Nanobody designs against trafficking protein particle complex subunit 2-like protein

The starting design was a 116-residue nanobody modelled against trafficking protein particle complex subunit 2-like protein. Every structure and change in binding described here was computed, and none was measured. Residues are numbered sequentially along each chain, not by an antibody scheme.

Target: MAVCIAVIAKENYPLYIRSTPTESELKFHYMVHTSLDVVDEKISAMGKALVDQRELYLGLLYPTEDYKVYGYVTNSKVKFVMVVDSSNTALRDNEIRSMFRKLHNSYTDVMCNPFYNPGDRIQSRAFDTMVTSMMIQVC

Starting design: QVQLQESGGGLVQAGGSLRLSCVASGRPLSDLLNVWFRQAPGKERKFVAAIYLEFTYYAESVKGRFTISRDNAKNTVHLQMNSLKPEDTAVYYCHSDDLTTYDGYWGKGTQVTVSS

In silico complex, binder last:
């Protein structure tokens, strides 16, 4: 399961960050911020290809000793960042892609709320429930 | 309970400067996402600038003219606005958000009017 999930505005400030309670939140927040440079680089390199895509899985952005960081960008340039424990061999590329699709669908539901202003912090119980399901730790 | 209090708005001529302040009571701002938004009459609220941890973020329309900063000792976030333009005219809102909980806080806003 994911140990940190973030939704990032096109201006690169966070709209939502959740991490597991067993890890320092600051570590994951710094990892997410560091990954944004890689996201921006990949978006620039893809240029023309982004015009025709409804969703864009960026794949592995930034590995560390203990974690892998994956990215995804929407047509509106909102970014999703996911941190996974490197020891979790059960999460393959297909599972990561599936998790991002679910996250994108949940984000789209947030955007359909007429009381949500784009660029605001995401404060939706349905969204948080979906994120929690991706982060449940098996003991 | 967290309360945010904006100050520093007013009327200024184009090309001028203003410095907005947002003072918090009830908890430290140092661990929060602190954002300035602005809203012109009849328009949607727009992102201006944010500060989180040691990182700052700016809307493209204000890069190079506005600077966000935080004074942890005074529990205050500032927005230094230079080279002001008539299109900067809006109500400016201070917002603080605890990204680890659902706690978010809004100020009442301060009017900035830039005359030509």
């Amino acid at each position: 399961m994911a140990v940190c999930i973030a939704v990032i505005a096109k201006e690169n400030y966070p709209l939502y960050i959740r991490s597991t309670p067993t890890e320092s939140e600051l570590k994951f927040h710094y990892m997410v911020h560091t990954s944004l440079d890689v996201v921006d680089e990949k978006i620039s390199a893809m240029g023309k290809a982004l015009v025709d895509q409804r969703e864009l899985y960026l794949g592995l952005l930034y590995p560390t000793e203990d974690y892998k960081v994956y990215g995804y960008v929407t047509n509106s340039k909102v970014k999703f960042v996911m941190v996974v424990d490197s020891s979790n061999t059960a999460l393959r590329d297909n599972e990561i892609r599936s998790m991002f699709r679910k996250l994108h669908n949940s984000y789209t539901d947030v955007m359909c709320n007429p009381f949500y202003n784009p660029g605001d912090r995401i404060q939706s119980r349905a969204f948080d429930t979906m994120v929690t399901s991706m982060m449940i730790q098996v003991c | 309970q967290v309360q945010l209090q904006e100050s520093g708005g007013g009327l200024v001529q184009a090309g001028g400067s203003l410095r907005l302040s947002c003072v918090a009571s009830g908890r430290p701002l140092s661990d929060l996402l602190n954002v300035w938004f602005r809203q012109a009459p009849g328009k949607e609220r727009k992102f201006v600038a944010a500060i989180y941890l040691e990182f700052t973020y700016y809307a493209e329309s204000v890069k190079g003219r506005f600077t966000i900063s935080r004074d942890n000792a005074k529990n205050t976030v500032h927005l230094q606005m230079n080279s002001l333009k008539p299109e900067d005219t809006a109500v400016y809102y201070c917002h603080s958000d605890d990204l680890t909980t659902y706690d978010g806080y809004w100020g009442k806003g301060t009017q900035v009017t830039v005359s030509s």

The nanobody's CDR2 lay along a target helix, with Y52, L53, E54 and F55 spread over the target's L26, H29, Y30 and H33. Binder Y57 bridged that helix and the target's E11–P14 loop, which binder L33, F47 and A50 also touched. In CDR3, L99 rested against target P14, I17 and R121, D97 formed a salt bridge with R121, and Y102 reached Q123 and S124. Framework R45 paired with target D120.

Round 1. L99P in the binder's CDR3 produced much looser predicted binding than the starting design. Leucine had lain against target P14, I17 and R121, whereas the proline variant could not be placed reliably. Proline has less reach and restricts the backbone, and either could have unsettled the loop.

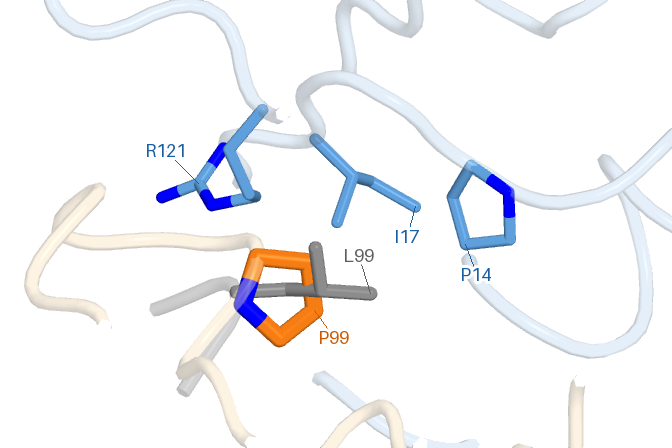
L99P is shown with target P14, I17 and R121, with the old side chain gray, the new one orange and the target's residues blue. Each close-up shows one of several predicted models, with close polar atoms joined by dashes; a bond that most other predictions lack is treated as absent in the text.

Round 2. With L99R swapped in, the nanobody ended up a weaker predicted binder than the starting design. No dependable pose emerged. A positive charge probably suited neither the nonpolar P14 and I17 that leucine had touched nor the target's own positive R121.

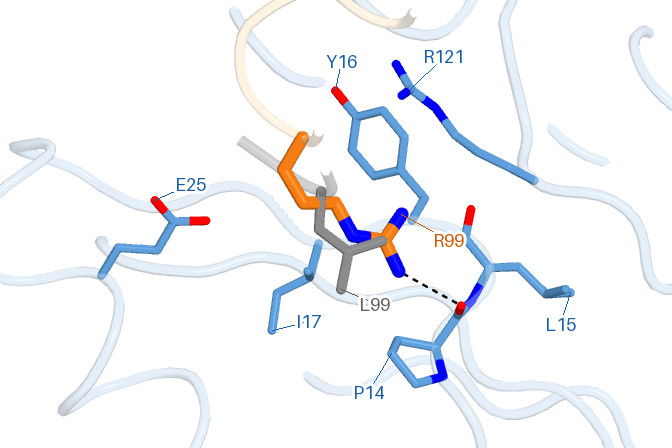
L99R is shown with target P14, L15, Y16, I17, E25 and R121.

Round 3. Predicted binding by the CDR1 variant L33M surpassed that of the starting design, and it became the best design so far. Leucine had touched only target P14, while methionine covered Y13 as well, although binder A50 lost its packing against Y13. The longer, more flexible side chain probably fitted the two rings better.

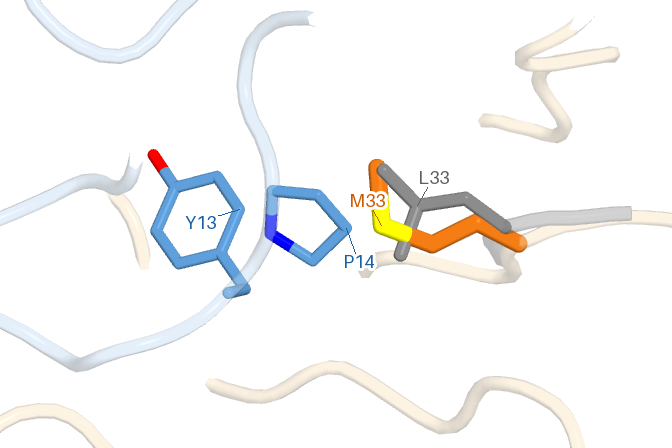
L33M is shown with target Y13 and P14.

Round 4. The binder carrying F55L, H95N and D98K was predicted to underperform the best design so far by a wide margin. Its position on the target was uncertain. F55 had packed against target Y30 and H33, H95 had made no steady contact, and D98 had only grazed R121. Turning an acid into a base near that arginine may have been costly, but the three replacements were not separated.

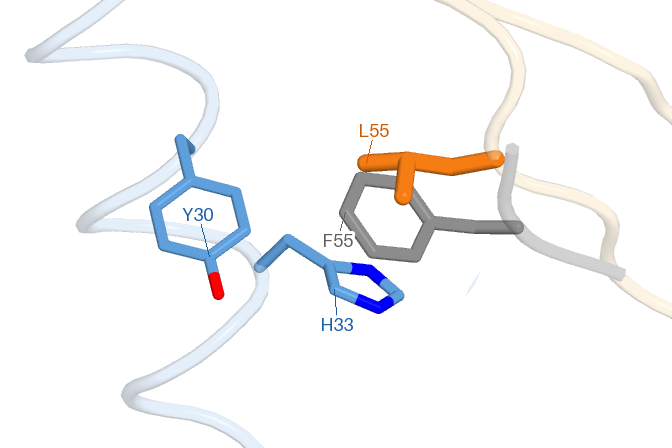
F55L is shown with target Y30 and H33.

Round 5. Y57W in CDR2 was assessed next, and the verdict was a predicted loss against the best design so far. Tyrosine had packed against target N12, Y13 and H33 and hydrogen-bonded to H33. Tryptophan kept that packing, added P14 and bonded to the backbone of N12 instead. The broader contact did not help, perhaps because the bond to H33 was worth more or the larger ring fitted awkwardly.

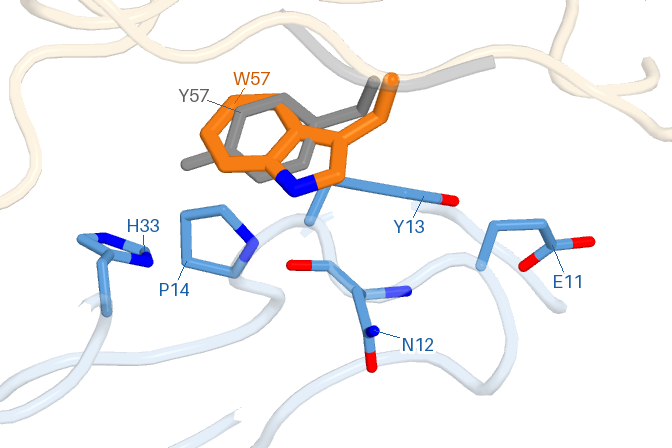
Y57W is shown with target E11, N12, Y13, P14 and H33.

Round 6. F55L with D103E produced looser predicted binding than the best design so far. Leucine kept target H33 but lost phenylalanine's contact with Y30. Neither acid at binder position 103 held a steady contact, and binder Y102 gained packing against target R121. Thinner coverage of the helix may explain the loss, though D103E could have contributed.

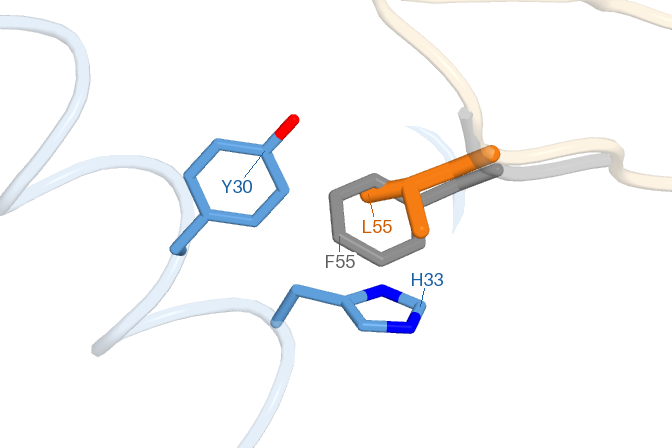
F55L is shown with target Y30 and H33.

Round 7. With F55V, Y57F and T101A, the nanobody ended up a far weaker predicted binder than the best design so far. It had no trustworthy pose. Valine shortened the side chain facing target Y30 and H33, and phenylalanine lacked the hydroxyl for bonding to H33. Binder T101 had bonded to target R121 through backbone, which alanine could in principle preserve. No single cause could be assigned.

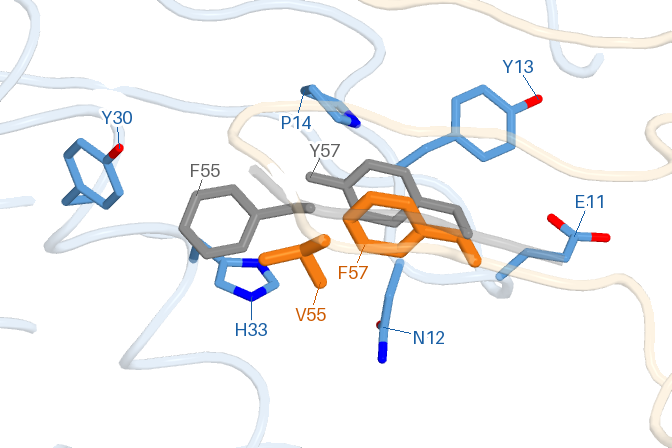
Y57F and F55V are shown with target E11, N12, Y13, P14, Y30 and H33.

Round 8. Predicted binding by the variant with Y52N, F55Y and L99I trailed far behind that of the best design so far. The complex could not be modelled with confidence. The replacements removed the ring that had packed against and hydrogen-bonded to target H29, added a hydroxyl near Y30 and H33, and changed the branching beside P14, I17 and R121. Any of these could have spoiled the fit.

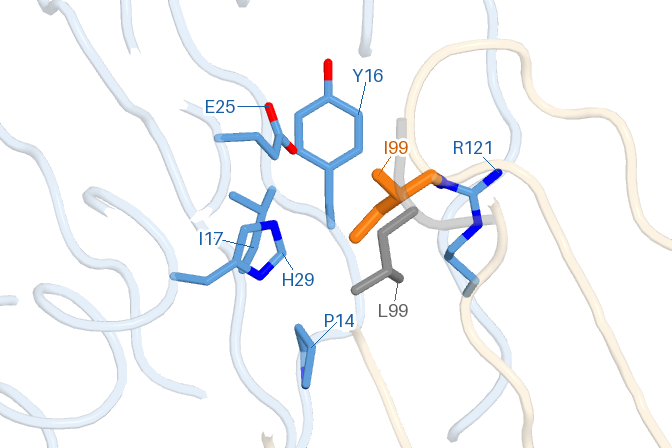
L99I is shown with target P14, Y16, I17, E25, H29 and R121.

Round 9. The binder carrying Y52W and F55R roughly matched the best design so far in predicted binding and was not carried forward. Tryptophan left target H29 for P14 and H33, while arginine kept H33 but not Y30. Binder L53 shifted from target L26 to H29 and H33, and binder Y57 and Y102 lost packing against Y13 and D128, respectively. CDR2 seemed to have found a different, comparable arrangement.

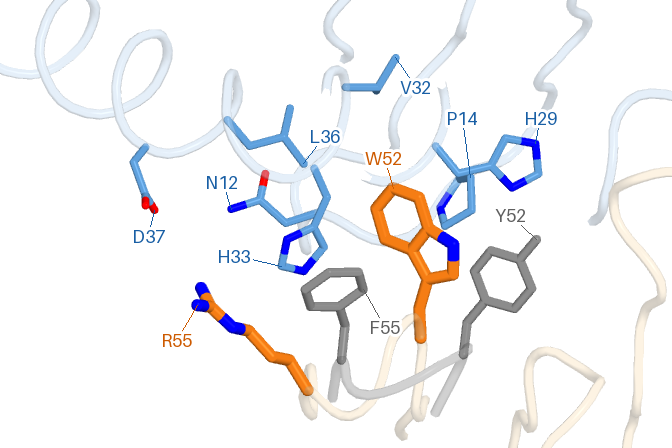
Y52W and F55R are shown with target N12, P14, H29, V32, H33, L36 and D37.

Round 10. For L99Y with Y102T, the verdict was a predicted loss against the best design so far. Tyrosine at 99 retained packing against target P14, I17 and R121 and bonded to the backbone of P14, although leucine's backbone bond to R121 disappeared. Threonine at 102 made backbone bonds with target R121 and Q123 but gave up the old tyrosine's packing and hydrogen bond with D128. Binder D103 gained a bond to Q123. The new polar contacts apparently did not repay what was lost.

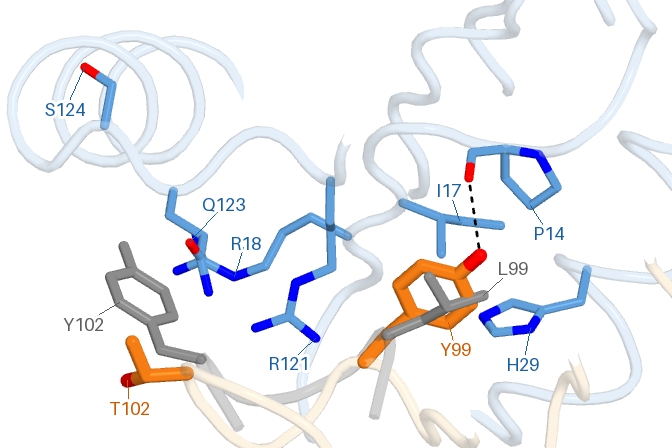
L99Y and Y102T are shown with target P14, I17, R18, H29, R121, Q123 and S124.

Round 11. Y52W with D97L produced much looser predicted binding than the best design so far. No reliable placement was found. Y52 had engaged target H29, and D97 had formed the salt bridge with R121. Since Y52W had been tolerated alongside F55R, suspicion fell on the bulky, nonpolar leucine near R121, although tryptophan may have depended on its earlier partner.

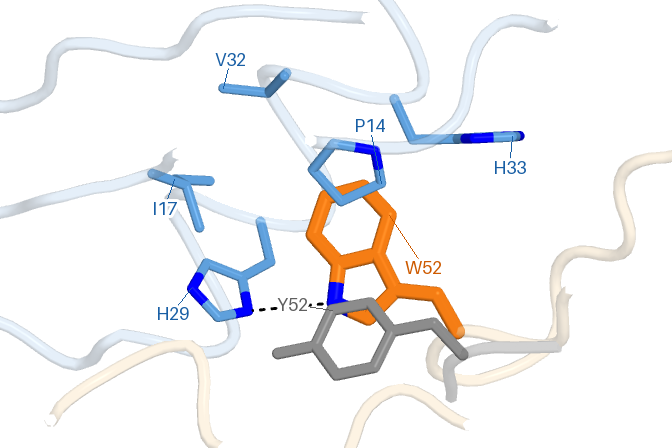
Y52W is shown with target P14, I17, H29, V32 and H33.

Round 12. With A50P, F55I and Y58V in CDR2, the nanobody ended up a far weaker predicted binder than the best design so far. Its pose was unresolved. A50 and Y58 had only brushed target Y13 and E11, respectively, so those replacements may have acted through the shape of CDR2. Isoleucine also removed the ring facing target Y30 and H33.

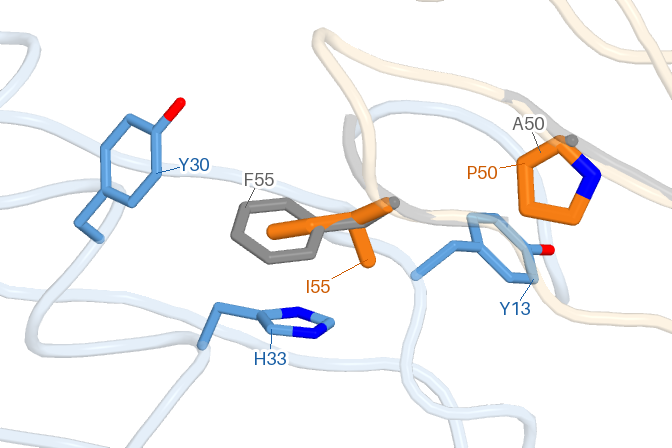
F55I and A50P are shown with target Y13, Y30 and H33, with the variant laid onto the earlier design's pose.

Round 13. Predicted binding by the variant with F55A, Y58R and D103H fell far short of the best design so far. The model gave no firm placement. Alanine removed most of the side chain covering target Y30 and H33, a plausible cost. Binder Y58 had hardly reached target E11 and D103 had no steady partner, so contacts said little about those two replacements.

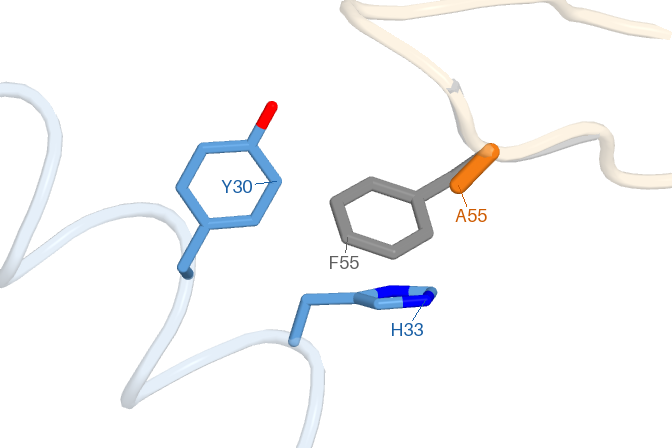
F55A is shown with target Y30 and H33.

Round 14. The binder carrying A59K, L99Q and Y102D was predicted to underperform the best design so far severely. Where it sat was unclear. Glutamine put a polar group against target P14 and I17, and aspartate put an acid where tyrosine had bonded to target D128. Both were plausible mismatches, while binder A59 had made only glancing contact with target E11.

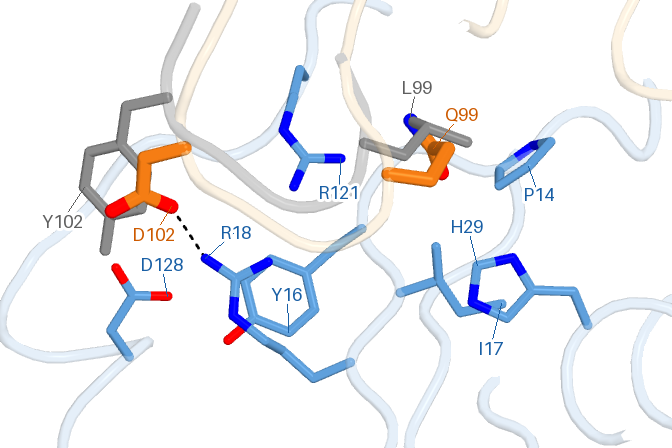
Y102D and L99Q are shown with target P14, Y16, I17, R18, H29, R121 and D128.

Round 15. For D97G, L99F and G104S, the verdict was a predicted gain, and this variant became the best design so far. Phenylalanine kept target P14, I17 and R121 and extended to L15 and Y16 on the strand. Glycine gave up the salt bridge with R121, and serine only skimmed R121 and Q123. L99's backbone bond to R121 was lost, but binder D103 gained one, and M33 also reached R121. Broader nonpolar packing at 99 was a likely contributor, though no variant isolated it.

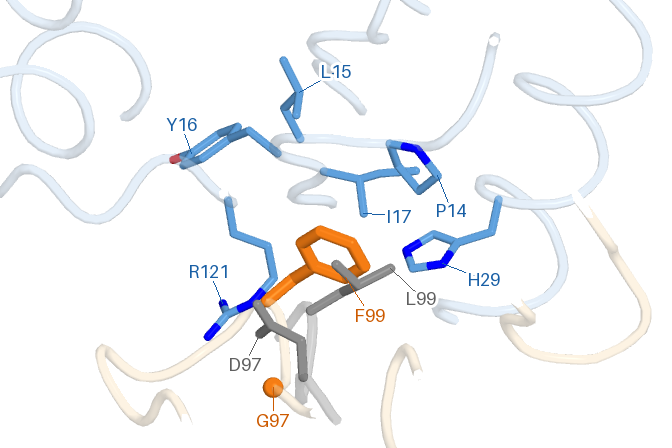
L99F and D97G are shown with target P14, L15, Y16, I17, H29 and R121.

Round 16. F55L with H95N produced tighter predicted binding than the best design so far and was carried forward. Leucine now covered target H29 as well as Y30 and H33. Asparagine hydrogen-bonded to target R121, which histidine had scarcely touched, and binder S104 bonded to it too. Binder T56 gained a backbone bond with H33, and Y52 reached I17 but lost its bond to H29. Binder M33 lost R121, and Y57 lost N12. The same pair had fared badly in round 4, so D98K, the earlier CDR3 or both probably made the difference.

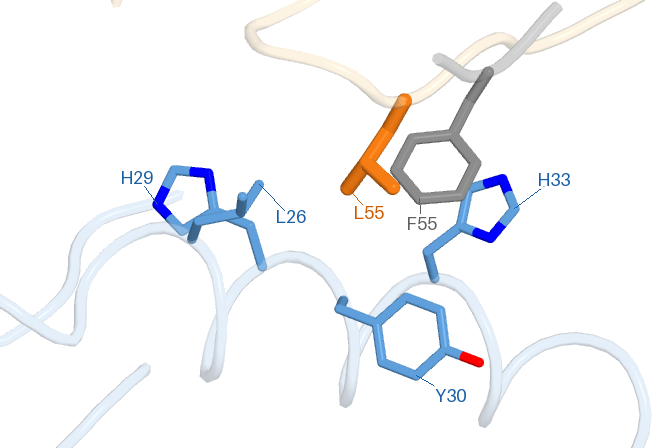
F55L is shown with target L26, H29, Y30 and H33.

Round 17. With M33L and E54S, the nanobody ended up a weaker predicted binder than the best design so far. Leucine kept target P14 and gained R121 but lost Y13. Serine made no steady contact where glutamate had grazed target L26, and binder D103 regained a backbone bond to R121. The result agreed with round 3 in favoring methionine, although E54S may have shared in the loss.

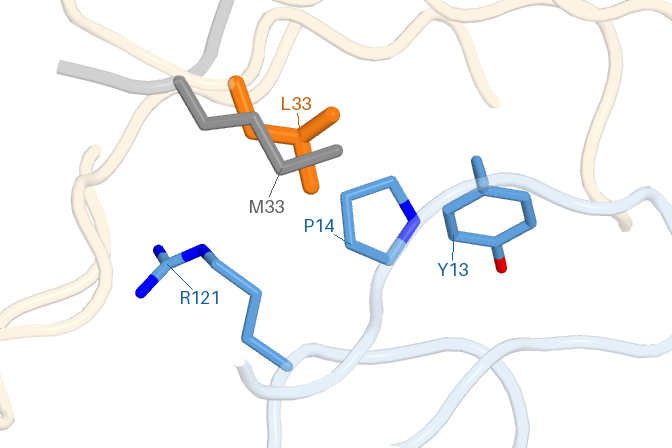
M33L is shown with target Y13, P14 and R121.

The best design overall came from round 16 and carried L33M, F55L, H95N, D97G, L99F and G104S. Its modelled interface was confident, and its predicted binding was far better than that of the starting design.

Final design: QVQLQESGGGLVQAGGSLRLSCVASGRPLSDLMNVWFRQAPGKERKFVAAIYLELTYYAESVKGRFTISRDNAKNTVHLQMNSLKPEDTAVYYCNSGDFTTYDSYWGKGTQVTVSS

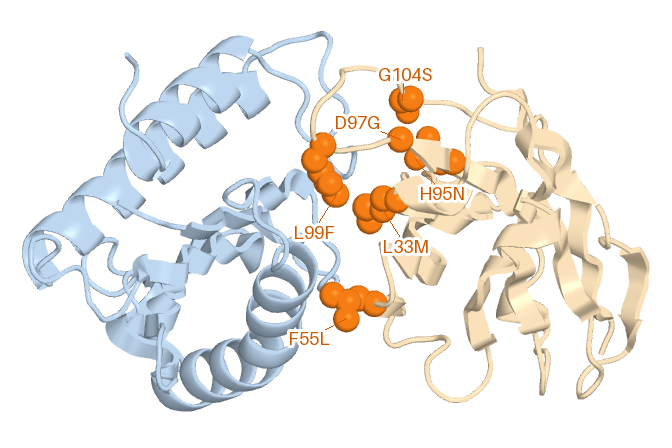
The whole final complex is shown with the target pale blue, the binder pale orange and the side chains that differ from the start as orange spheres.

The predictions favored nonpolar coverage of the target's Y13–I17 stretch. Methionine at binder position 33 spanned Y13 and P14, and was the only improvement isolated by a single replacement. Phenylalanine at 99 spanned P14 through I17 in the best design. Proline and arginine at 99 were disfavored, and isoleucine, glutamine and tyrosine appeared only in losing combinations.

On the target helix, the favored design used Y52, L53, L55 and Y57 to cover L26, H29, Y30 and H33, with tyrosine preferred over tryptophan at 57. Position 55 depended on its surroundings: leucine appeared in a gain only when it covered H29, Y30 and H33 together, and valine, isoleucine, alanine and tyrosine all belonged to large predicted losses with other replacements.

Around target R121, the predictions favored small, neutral hydrogen-bonding partners, N95 and S104, and the salt bridge from position 97 was dispensable in the combination with glycine there. Binder R45 still paired with target D120, and Y102 held Q123 and R125. On the weaker evidence of combined replacements, the predictions argued against leucine at 97, lysine at 98 and removing the ring at 102.